The target is a bacteriophage protein, and the sequence used may be a single domain of it.

Target sequence: MLNLKAVTAGLATVAALISAPSAHADRVDDYVAAYGQDAICPVLDEYPTNAGILGIVNHLVDSEGFTSYSAGLVIAHSVILFCPKHVSVLRKFADTYNGTRSV

Starting antibody Fv, heavy and light chains, each numbered sequentially: VH: EVKLVESGGGLVAPGGSLKLSCAASGFDFDIYLMSWVRQTPEKRLEWVAYIFPDGDTIYYPDTVKGRFTISRDNAKNTLYLQMSSLKSEDTAIYYCIRGVDSGTYWGQGTTLTVSS VL: DVLMTQTPLSLPVSLGDQASISCRSSQTLLYGNGNNFLEWYLQKPGQSPKLLIYRVSNLASGVPDRFSGSGSGTDFTLKISRVEAEDLGVYYCFQFLRKPWTFGGGTKLEIK

In silico complex, binder last:
């Protein structure tokens, strides 16, 4: 069971998710193709919240070995390609953790 | 009702420039990947560019890279394609495209002719 | 680049016939959990292309169930169980697994 209280404000790194330079890795594109529609989008369908995003980040970092930056790319590309209704959740997440305004 | 209306096509000499526009309505423009796809006189379809909602994540195939610039104005619900150094091979109908996968929607197209 | 080869280039039929169109990719479109990033489009005369089938076999909204798609990896097939006049036009396959995203050359479905 995902424990939303276990997610901490100090978790790296929404800055990498939204504000980092765009760098395409073959591994990011491959993961998005394999899991974007069938795993990442369904999690956000169920948990369209900052905690849902952090849960996906934690899985990608801890279990799949992505950096915080590339985990952000996986989530962003999955949402843009397959579930664009969740773009607003990504923007809210970035505003919360980066202090960067969406313009 | 989703609408995509392309404009700005015309006749241009080789080496010339032209800017296409696509006016979008009936959906939340600022959350969708947007693309340009062209159809040549031989009816071949070629994907030309895409741009993410952030306005900064962009891809071009090598055939147009360095000559074409895709951009978007999310406040105006408008997609653009600035074309320069035009060649006869760029003659095509240019379509504005929303999204990919099940959510894909195509405009009606605007025609570019590059001829002496 | 992933080359998409369609056969036949032209498919003359009588109304009510079954029709079958083939698309072959130069690289596998299968990735991960069995998803294939293959779509079919129909361009009716005088219209822009419209999505017909996505991810091999899923019918787009409003597409009648006489259309079906199948295949995996590199070999894909579109079938029409009974051709109607509204089905005439050019069919394109499309892949968006690998950039640049590429289309097949098209198959024209026309009356004998």
């Amino acid at each position: 069971m995902l424990n939303l209280k276990a997610v901490t404000a100090g978790l790296a790194t929404v800055a990498a998710l939204i504000s980092a330079p765009s760098a395409h890795a073959d591994r990011v594109d491959d993961y998005v193709a394999a899991y974007g529609q069938d795993a990442i989008c369904p999690v956000l369908d169920e948990y369209p919240t900052n905690a849902g995003i952090l849960g996906i980040v934690n899985h990608l970092v801890d279990s799949e070995g992505f950096t915080s930056y590339s985990a952000g790319l996986v989530i962003a590309h999955s949402v843009i390609l397959f579930c664009p209704k969740h773009v607003s959740v990504l923007r809210k997440f970035a505003d919360t953790y980066n202090g960067t305004r969406s313009v | 009702e989703v609408k995509l209306v392309e404009s700005g096509g015309g006749l241009v000499a080789p080496g010339g420039s032209l800017k296409l526009s696509c006016a979008a309505s009936g959906f939340d423009f600022d959350i969708y990947l947007m693309s340009w796809v062209r159809q040549t006189p031989e009816k071949r379809l070629e994907w030309v560019a895409y741009i993410f909602p952030d306005g900064d994540t962009i891809y071009y195939p090598d055939t147009v890279k360095g000559r074409f610039t895709i951009s978007r104005d999310n406040a105006k619900n408008t997609l653009y394609l600035q074309m320069s150094s035009l060649k006869s091979e760029d003659t095509a109908i240019y379509y504005c495209i929303r999204g990919v996968d099940s959510g894909t929607y195509w405009g009606q197209g605007t025609t570019l002719t590059v001829s002496s | 680049d992933v080359l998409m080869t369609q056969t036949p280039l032209s498919l003359p039929v009588s109304l009510g016939d079954q029709a079958s169109i083939s698309c072959r990719s130069s690289q596998t479109l299968l990735y991960g959990n069995g998803n294939n990033f293959l779509e079919w489009y129909l361009q009716k005369p005088g219209q822009s292309p419209k999505l017909l089938i996505y991810r091999v076999s899923n019918l787009a909204s409003g597409v009648p169930d006489r259309f079906s798609g199948s295949g995996s990896g590199t070999d894909f097939t579109l079938k029409i169980s009974r051709v109607e006049a509204e089905d005439l036009g050019v069919y394109y396959c499309f892949q968006f697994l690998r950039k640049p995203w590429t289309f097949g050359g098209g198959t024209k479905l026309e009356i004998k």

The structures and binding outcomes described here were all computed by a predictive model; none was measured.

Mutant 1 combined heavy I31L + heavy F52Y, and was predicted to weaken binding relative to the current lead, here the starting design. In the lead, heavy I31 in CDR-H1 lay against target P84 and V87, while heavy F52 in CDR-H2 covered target H77 and I80. The model could not place either new side chain with confidence, so the replacement contacts are unknown. One possible reason is that the hydroxyl of tyrosine suited the nonpolar I80 less well than plain phenylalanine did, but the two mutations were not separated. The starting design remained the lead.

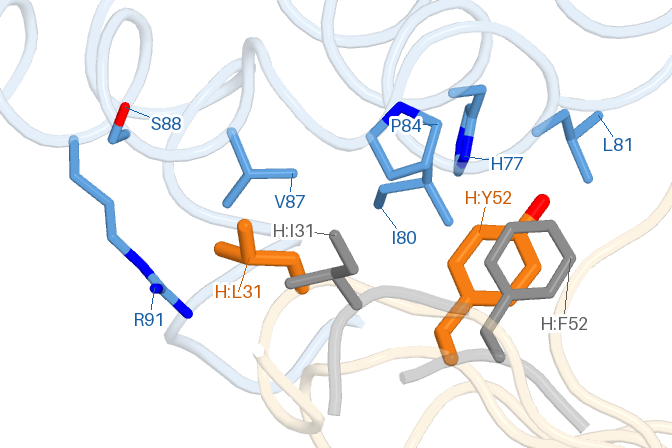
Heavy I31L and heavy F52Y in close-up, with the old side chains in gray, the new ones in orange and target residues including H77, I80, P84 and V87 in blue. These views use one predicted model apiece and draw its polar contacts as dashes; the text counts only contacts that most of the models share.

Mutant 2 carried light R98K, and the predicted effect was neutral. Light R98, in CDR-L3, formed a salt bridge with target D30. Lysine keeps the positive charge, yet it made no lasting contact with the target in the model. The loss of a salt bridge without a predicted penalty suggests that this pairing contributed little to the computed binding. The mutation was not carried forward.

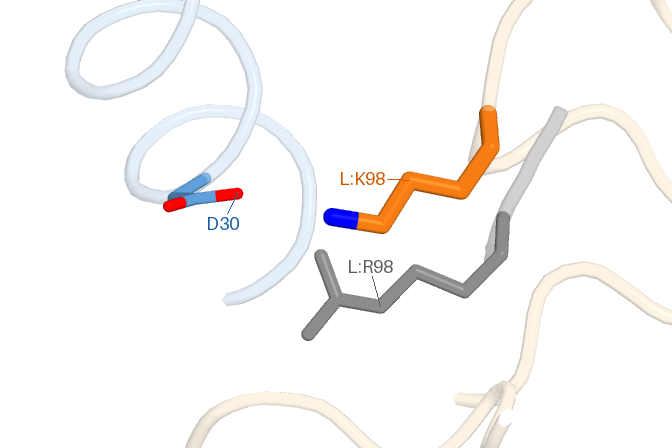
Light R98K in close-up beside target D30.

Mutant 3 paired heavy F52M + light R55N, and was computed to be strongly unfavorable. Before the change, heavy F52 sat over target H77 and I80, and light R55 in CDR-L2 lay along target Q37. Neither replacement was positioned confidently. Methionine is nonpolar but lacks an aromatic ring, which may matter beside H77; asparagine is shorter than arginine and uncharged. The pair was tested only together, so the loss cannot be assigned to one position. The lead was unchanged.

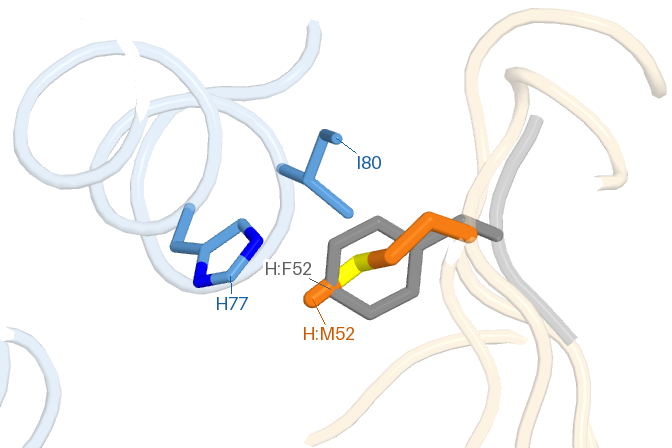
Heavy F52M in close-up, with target H77 and I80.

Mutant 4 carried light Y31H, and came out behind the current lead in the prediction. Light Y31, in CDR-L1, made a hydrogen bond to target D30 and rested against D30, A33 and A34. Histidine held on to much of this: it touched the same three residues and made a hydrogen bond to the backbone of D30. The neighboring light N33 also gained a contact with target A34. The contact list therefore does not account for the weaker prediction, although histidine's greater polarity may be a poorer match for the two alanines. Light Y31 was kept.

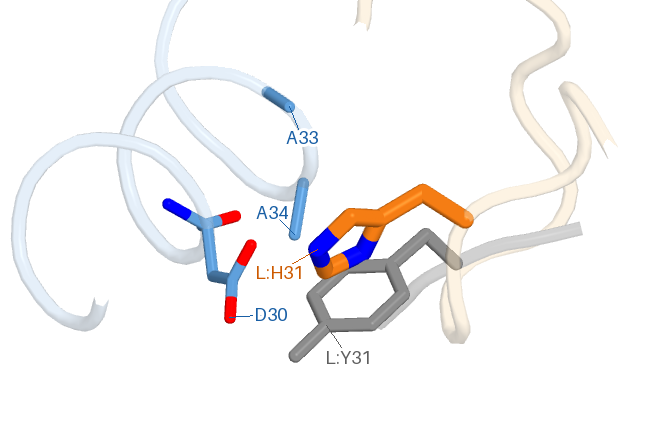
Light Y31H in close-up, with target D30, A33 and A34.

Mutant 5 carried heavy L33I, and was predicted to weaken binding by a large margin. Heavy L33, in CDR-H1, lay against target I80. Leucine and isoleucine have the same size and are both nonpolar, so the difference lies in where the side chain branches. The new contact could not be modelled with confidence, but since this was the only mutation, the result points to a tight demand on side-chain shape at this position. Leucine stayed in the lead.

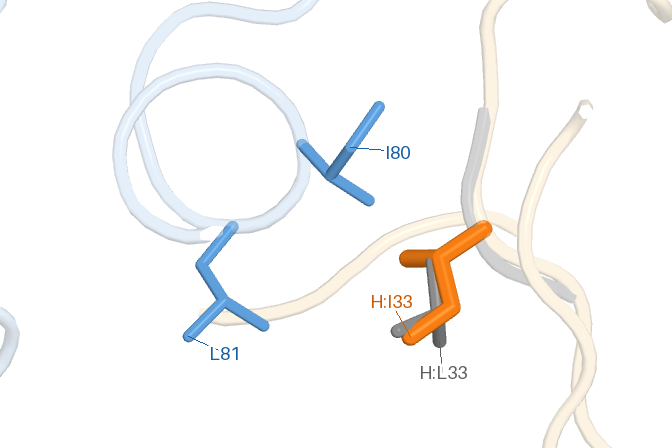
Heavy L33I in close-up, laid onto the pose of the earlier design, with target I80 and L81.

Mutant 6 combined heavy Y32V + light R55I, and its predicted effect was strongly negative. Heavy Y32, in CDR-H1, had been in contact with target P84, and light R55 with target Q37. The model gave no dependable position for either new residue. Valine offers less surface than tyrosine and no aromatic ring to set against the proline, while isoleucine cannot hydrogen-bond to the polar Q37 through its side chain. Either change could have contributed, and the mutant does not show which. Both were dropped.

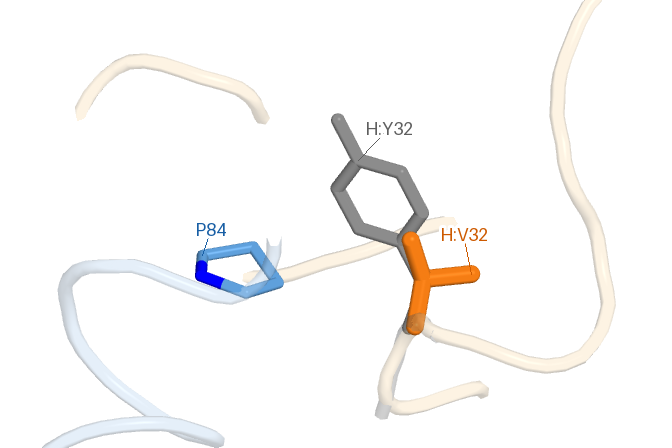
Heavy Y32V in close-up, laid onto the pose of the earlier design, with target P84.

Mutant 7 joined heavy L33Y + heavy P53I, and was computed to be far less favorable than the current lead. Both original residues, one in CDR-H1 and the other in CDR-H2, touched target I80. With both exchanged, the interface was no longer placed reliably. Tyrosine is much larger than leucine and brings a polar hydroxyl to a nonpolar contact, which may have disturbed the fit; the share due to P53I cannot be told apart. The lead kept L33 and P53.

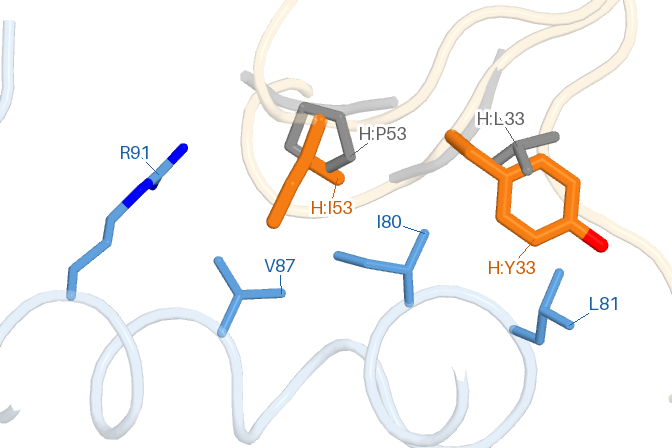
Heavy L33Y and heavy P53I in close-up, laid onto the pose of the earlier design, with target I80, L81, V87 and R91.

Mutant 8 paired heavy F52L + light F96W, and came out far behind in the prediction. Heavy F52 had covered target H77 and I80, and light F96 in CDR-L3 had rested against target F82. No trustworthy contacts were modelled for the new leucine or tryptophan. Leucine removes an aromatic ring and tryptophan adds bulk, so a loss of fit at either site is plausible, but the data do not separate them. Neither mutation was retained.

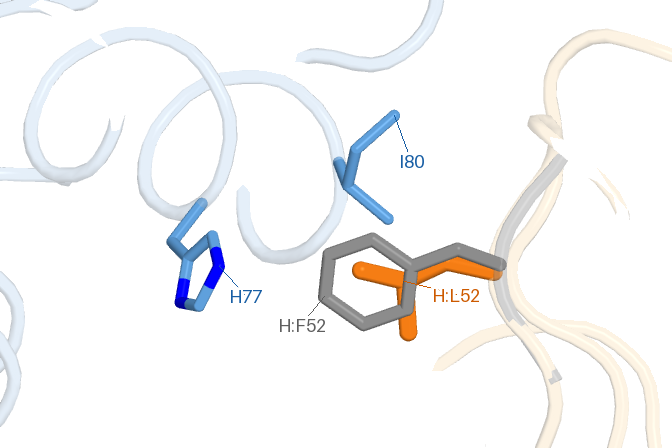
Heavy F52L in close-up, laid onto the pose of the earlier design, with target H77 and I80.

Mutant 9 carried heavy V100I + light R55Y, and was predicted to weaken binding greatly. Heavy V100, in CDR-H3, had been in contact with target L81, and light R55 with target Q37. Afterwards, the positions of both replacements were uncertain. Isoleucine is only slightly larger than valine, whereas tyrosine replaces a flexible, charged side chain with a rigid aromatic one. Crowding is a possible explanation, though the model does not show it directly. The lead was left as it was.

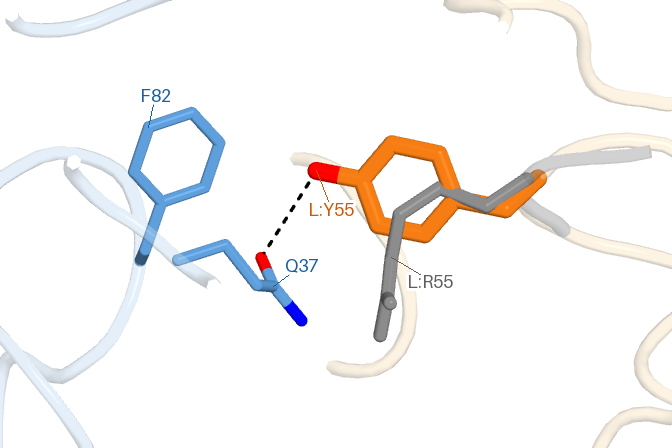
Light R55Y in close-up, with target Q37 and F82.

Mutant 10 carried light Y31V, and was predicted to strengthen binding. Valine gave up the hydrogen bond and the contact with target D30 that tyrosine had made, but still lay against A33 and A34. Light N33 also came into contact with A34, as it had in the Y31H mutant, so that gain alone does not explain the improvement. A compact, nonpolar side chain may simply suit the two small alanines better than a large or more polar one. Light Y31V was carried forward into the new lead.

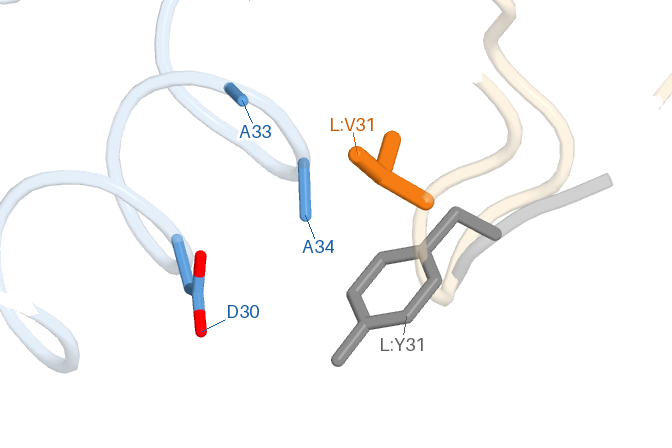
Light Y31V in close-up, with target D30, A33 and A34.

Mutant 11 added heavy D101Y + light L97T to the current lead, and the predicted effect was strongly negative. Heavy D101, in CDR-H3, had been in contact with target F82, and light L97, in CDR-L3, had only grazed target A33. Neither new residue was placed with confidence. Threonine is smaller and more polar than leucine, but its predecessor made so little contact that this is a weak explanation. The cause remains open, and both mutations were set aside.

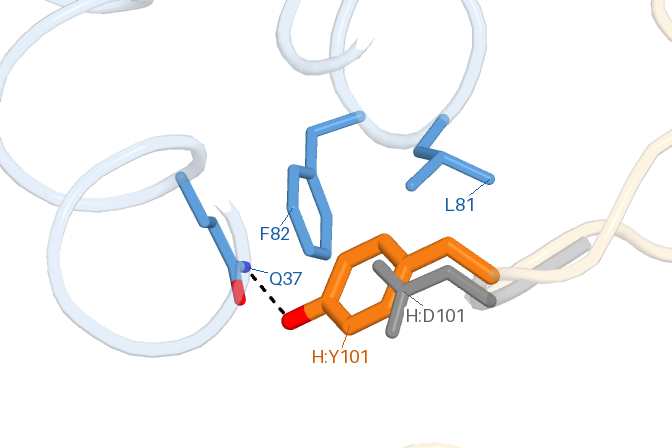
Heavy D101Y in close-up, with target Q37, L81 and F82.

Mutant 12 combined heavy D101Y + light F37Q, and came out ahead in the prediction. Heavy Y101 now lay against target Q37 as well as F82. Light F37, in CDR-L1, had touched target A33 and F82; its glutamine replacement kept only A33 but made a hydrogen bond to that residue's backbone. Nearby, light N35 gained a hydrogen bond to the backbone of A34, and light R55 exchanged its contact with Q37 for a salt bridge with D38. Tyrosine's aromatic ring is a reasonable partner for F82, but the benefit belongs to the pair as tested. Both mutations joined light Y31V in the lead.

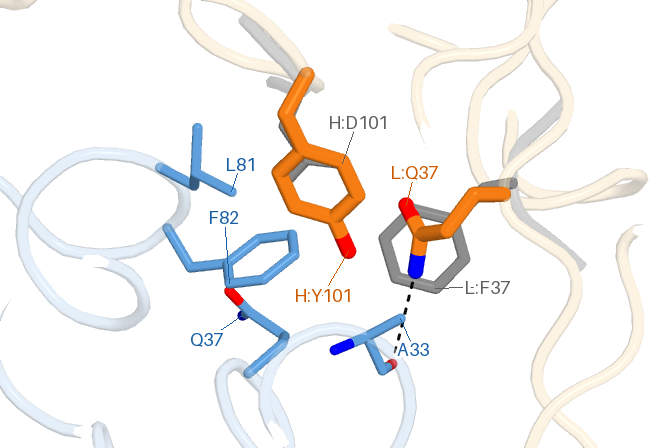
Heavy D101Y and light F37Q in close-up, with target A33, Q37, L81 and F82.

Mutant 13 joined heavy Y32W + heavy F52L, and was computed to be far less favorable than the current lead. This time the new side chains were placed. Heavy W32 still met target P84, while heavy L52 kept I80 but lost H77. On the light chain, V31 lost its contact with target D30, and N33 its hydrogen bond to D38. The missing aromatic contact with H77 is a likely contributor, though W32 cannot be excluded. Heavy Y32 and F52 remained.

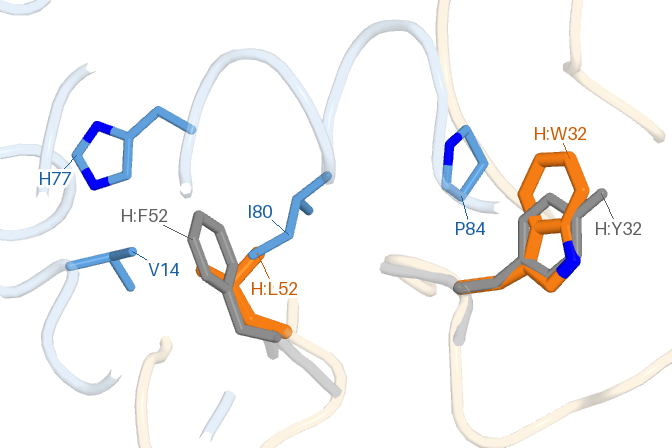
Heavy Y32W and heavy F52L in close-up, with target V14, H77, I80 and P84.

Mutant 14 carried light V31A, and was predicted to weaken binding strongly. Light V31 had touched target D30, A33 and A34; alanine reached only A34. Light N35 also lost its hydrogen bonds to the backbones of A33 and A34, and light Q37 its contact with A33, while heavy D54 gained a contact with target T13. Alanine is probably too small to fill the space that valine occupied. Valine stayed in the lead.

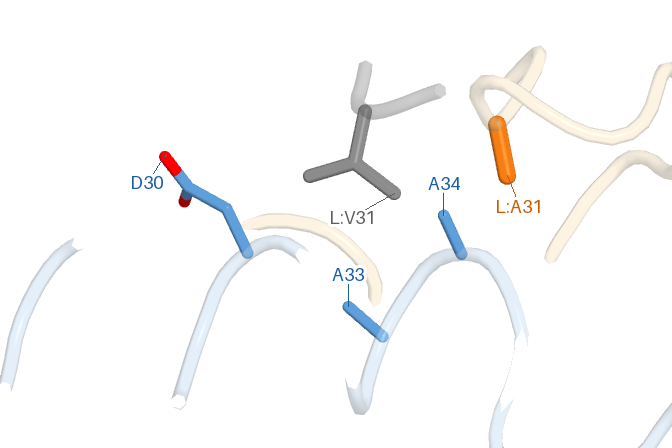
Light V31A in close-up, with target D30, A33 and A34.

Mutant 15 paired heavy D56G + heavy G103D, and was computed to be favorable. Neither original residue, in CDR-H2 and CDR-H3 respectively, had a lasting contact with the target. Their replacements did little more: G56 came just within reach of target V14, and D103 of P84. Light F96 gained a contact with target L81. These small changes do not clearly explain the prediction, nor do they show which mutation mattered. Both were added to the lead.

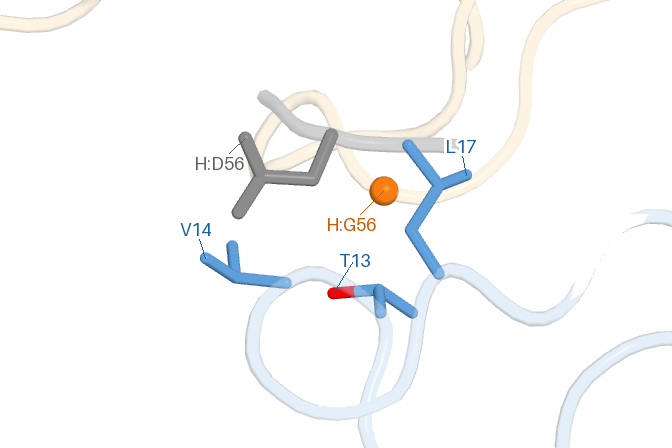
Heavy D56G in close-up, with target T13, V14 and L17.

Mutant 16 carried light R55S, and was predicted to bind about as well as the current lead. Light R55 had made a hydrogen bond to target Q37 and a salt bridge with D38. Serine, short and uncharged, kept the former and lost the latter. Light Q37 gained a contact with target F82, while light F96 lost its contact with L81. The salt bridge to D38 therefore seems dispensable in the model. Arginine was retained.

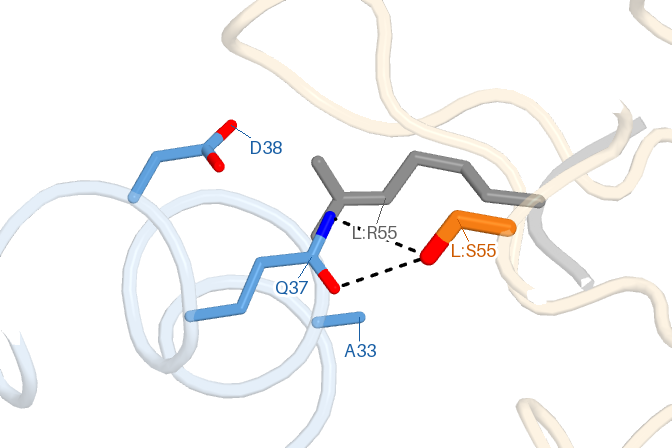
Light R55S in close-up, with target A33, Q37 and D38.

Mutant 17 combined light N36T + light L97T, and the predicted effect was neutral. Light N36, in CDR-L1, had no lasting contact with the target, and neither did its threonine replacement. Light L97 had grazed target D30 and A33; threonine grazed only A33. Other contacts shifted, with light N35 reaching A34 and light Q37 reaching F82, while heavy V100 lost L81, heavy Y101 its hydrogen bond to Q37, and light N33 its hydrogen bond to D38. The peripheral placement of both mutated residues may explain the small effect. Neither mutation was adopted.

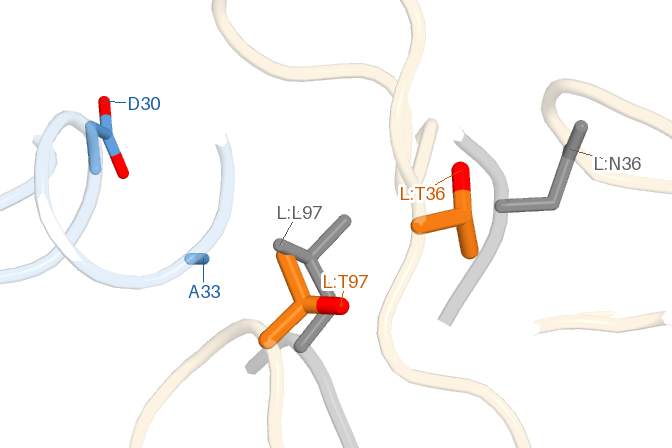
Light N36T and light L97T in close-up, with target D30 and A33.

The overall best design was mutant 15, predicted to bind far more strongly than the starting Fv. It carries light Y31V + heavy D101Y + light F37Q + heavy D56G + heavy G103D.

Final Fv, heavy and light chains: VH: EVKLVESGGGLVAPGGSLKLSCAASGFDFDIYLMSWVRQTPEKRLEWVAYIFPDGGTIYYPDTVKGRFTISRDNAKNTLYLQMSSLKSEDTAIYYCIRGVYSDTYWGQGTTLTVSS VL: DVLMTQTPLSLPVSLGDQASISCRSSQTLLVGNGNNQLEWYLQKPGQSPKLLIYRVSNLASGVPDRFSGSGSGTDFTLKISRVEAEDLGVYYCFQFLRKPWTFGGGTKLEIK

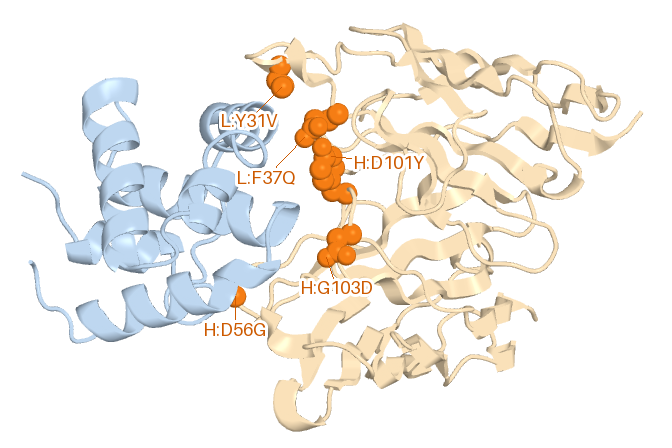
The whole final complex, with the target in pale blue, the binder in pale orange and the side chains that differ from the start shown as orange spheres.

The predictions favor a largely nonpolar heavy-chain surface against target H77, I80, L81, F82, P84 and V87. The clearest requirement is leucine at heavy 33, where isoleucine alone was strongly unfavorable. Phenylalanine is the favored choice at heavy 52, since tyrosine, methionine and leucine all appeared in weaker mutants, although always beside a second mutation. Keeping heavy I31, Y32, P53 and V100 is sensible on the same limited evidence. Tyrosine at heavy 101 is favored together with glutamine at light 37, but neither has been shown to help alone.

On the light chain, position 31 faces target A33 and A34 and calls for a compact, nonpolar side chain of adequate size: valine was predicted to be better than tyrosine, histidine or alanine. Charge matters less than the acidic target residues might suggest, because losing the salt bridge to D30 in the starting design, or the one to D38 in the later lead, had no clear predicted cost. Heavy D30 pairs with target R91 and was never varied, so its importance is untested. The predictions advise against trimming light V31, reshaping heavy L33 or giving up the aromatic ring at heavy 52. Light 55 appears more tolerant, at least of serine in the later lead.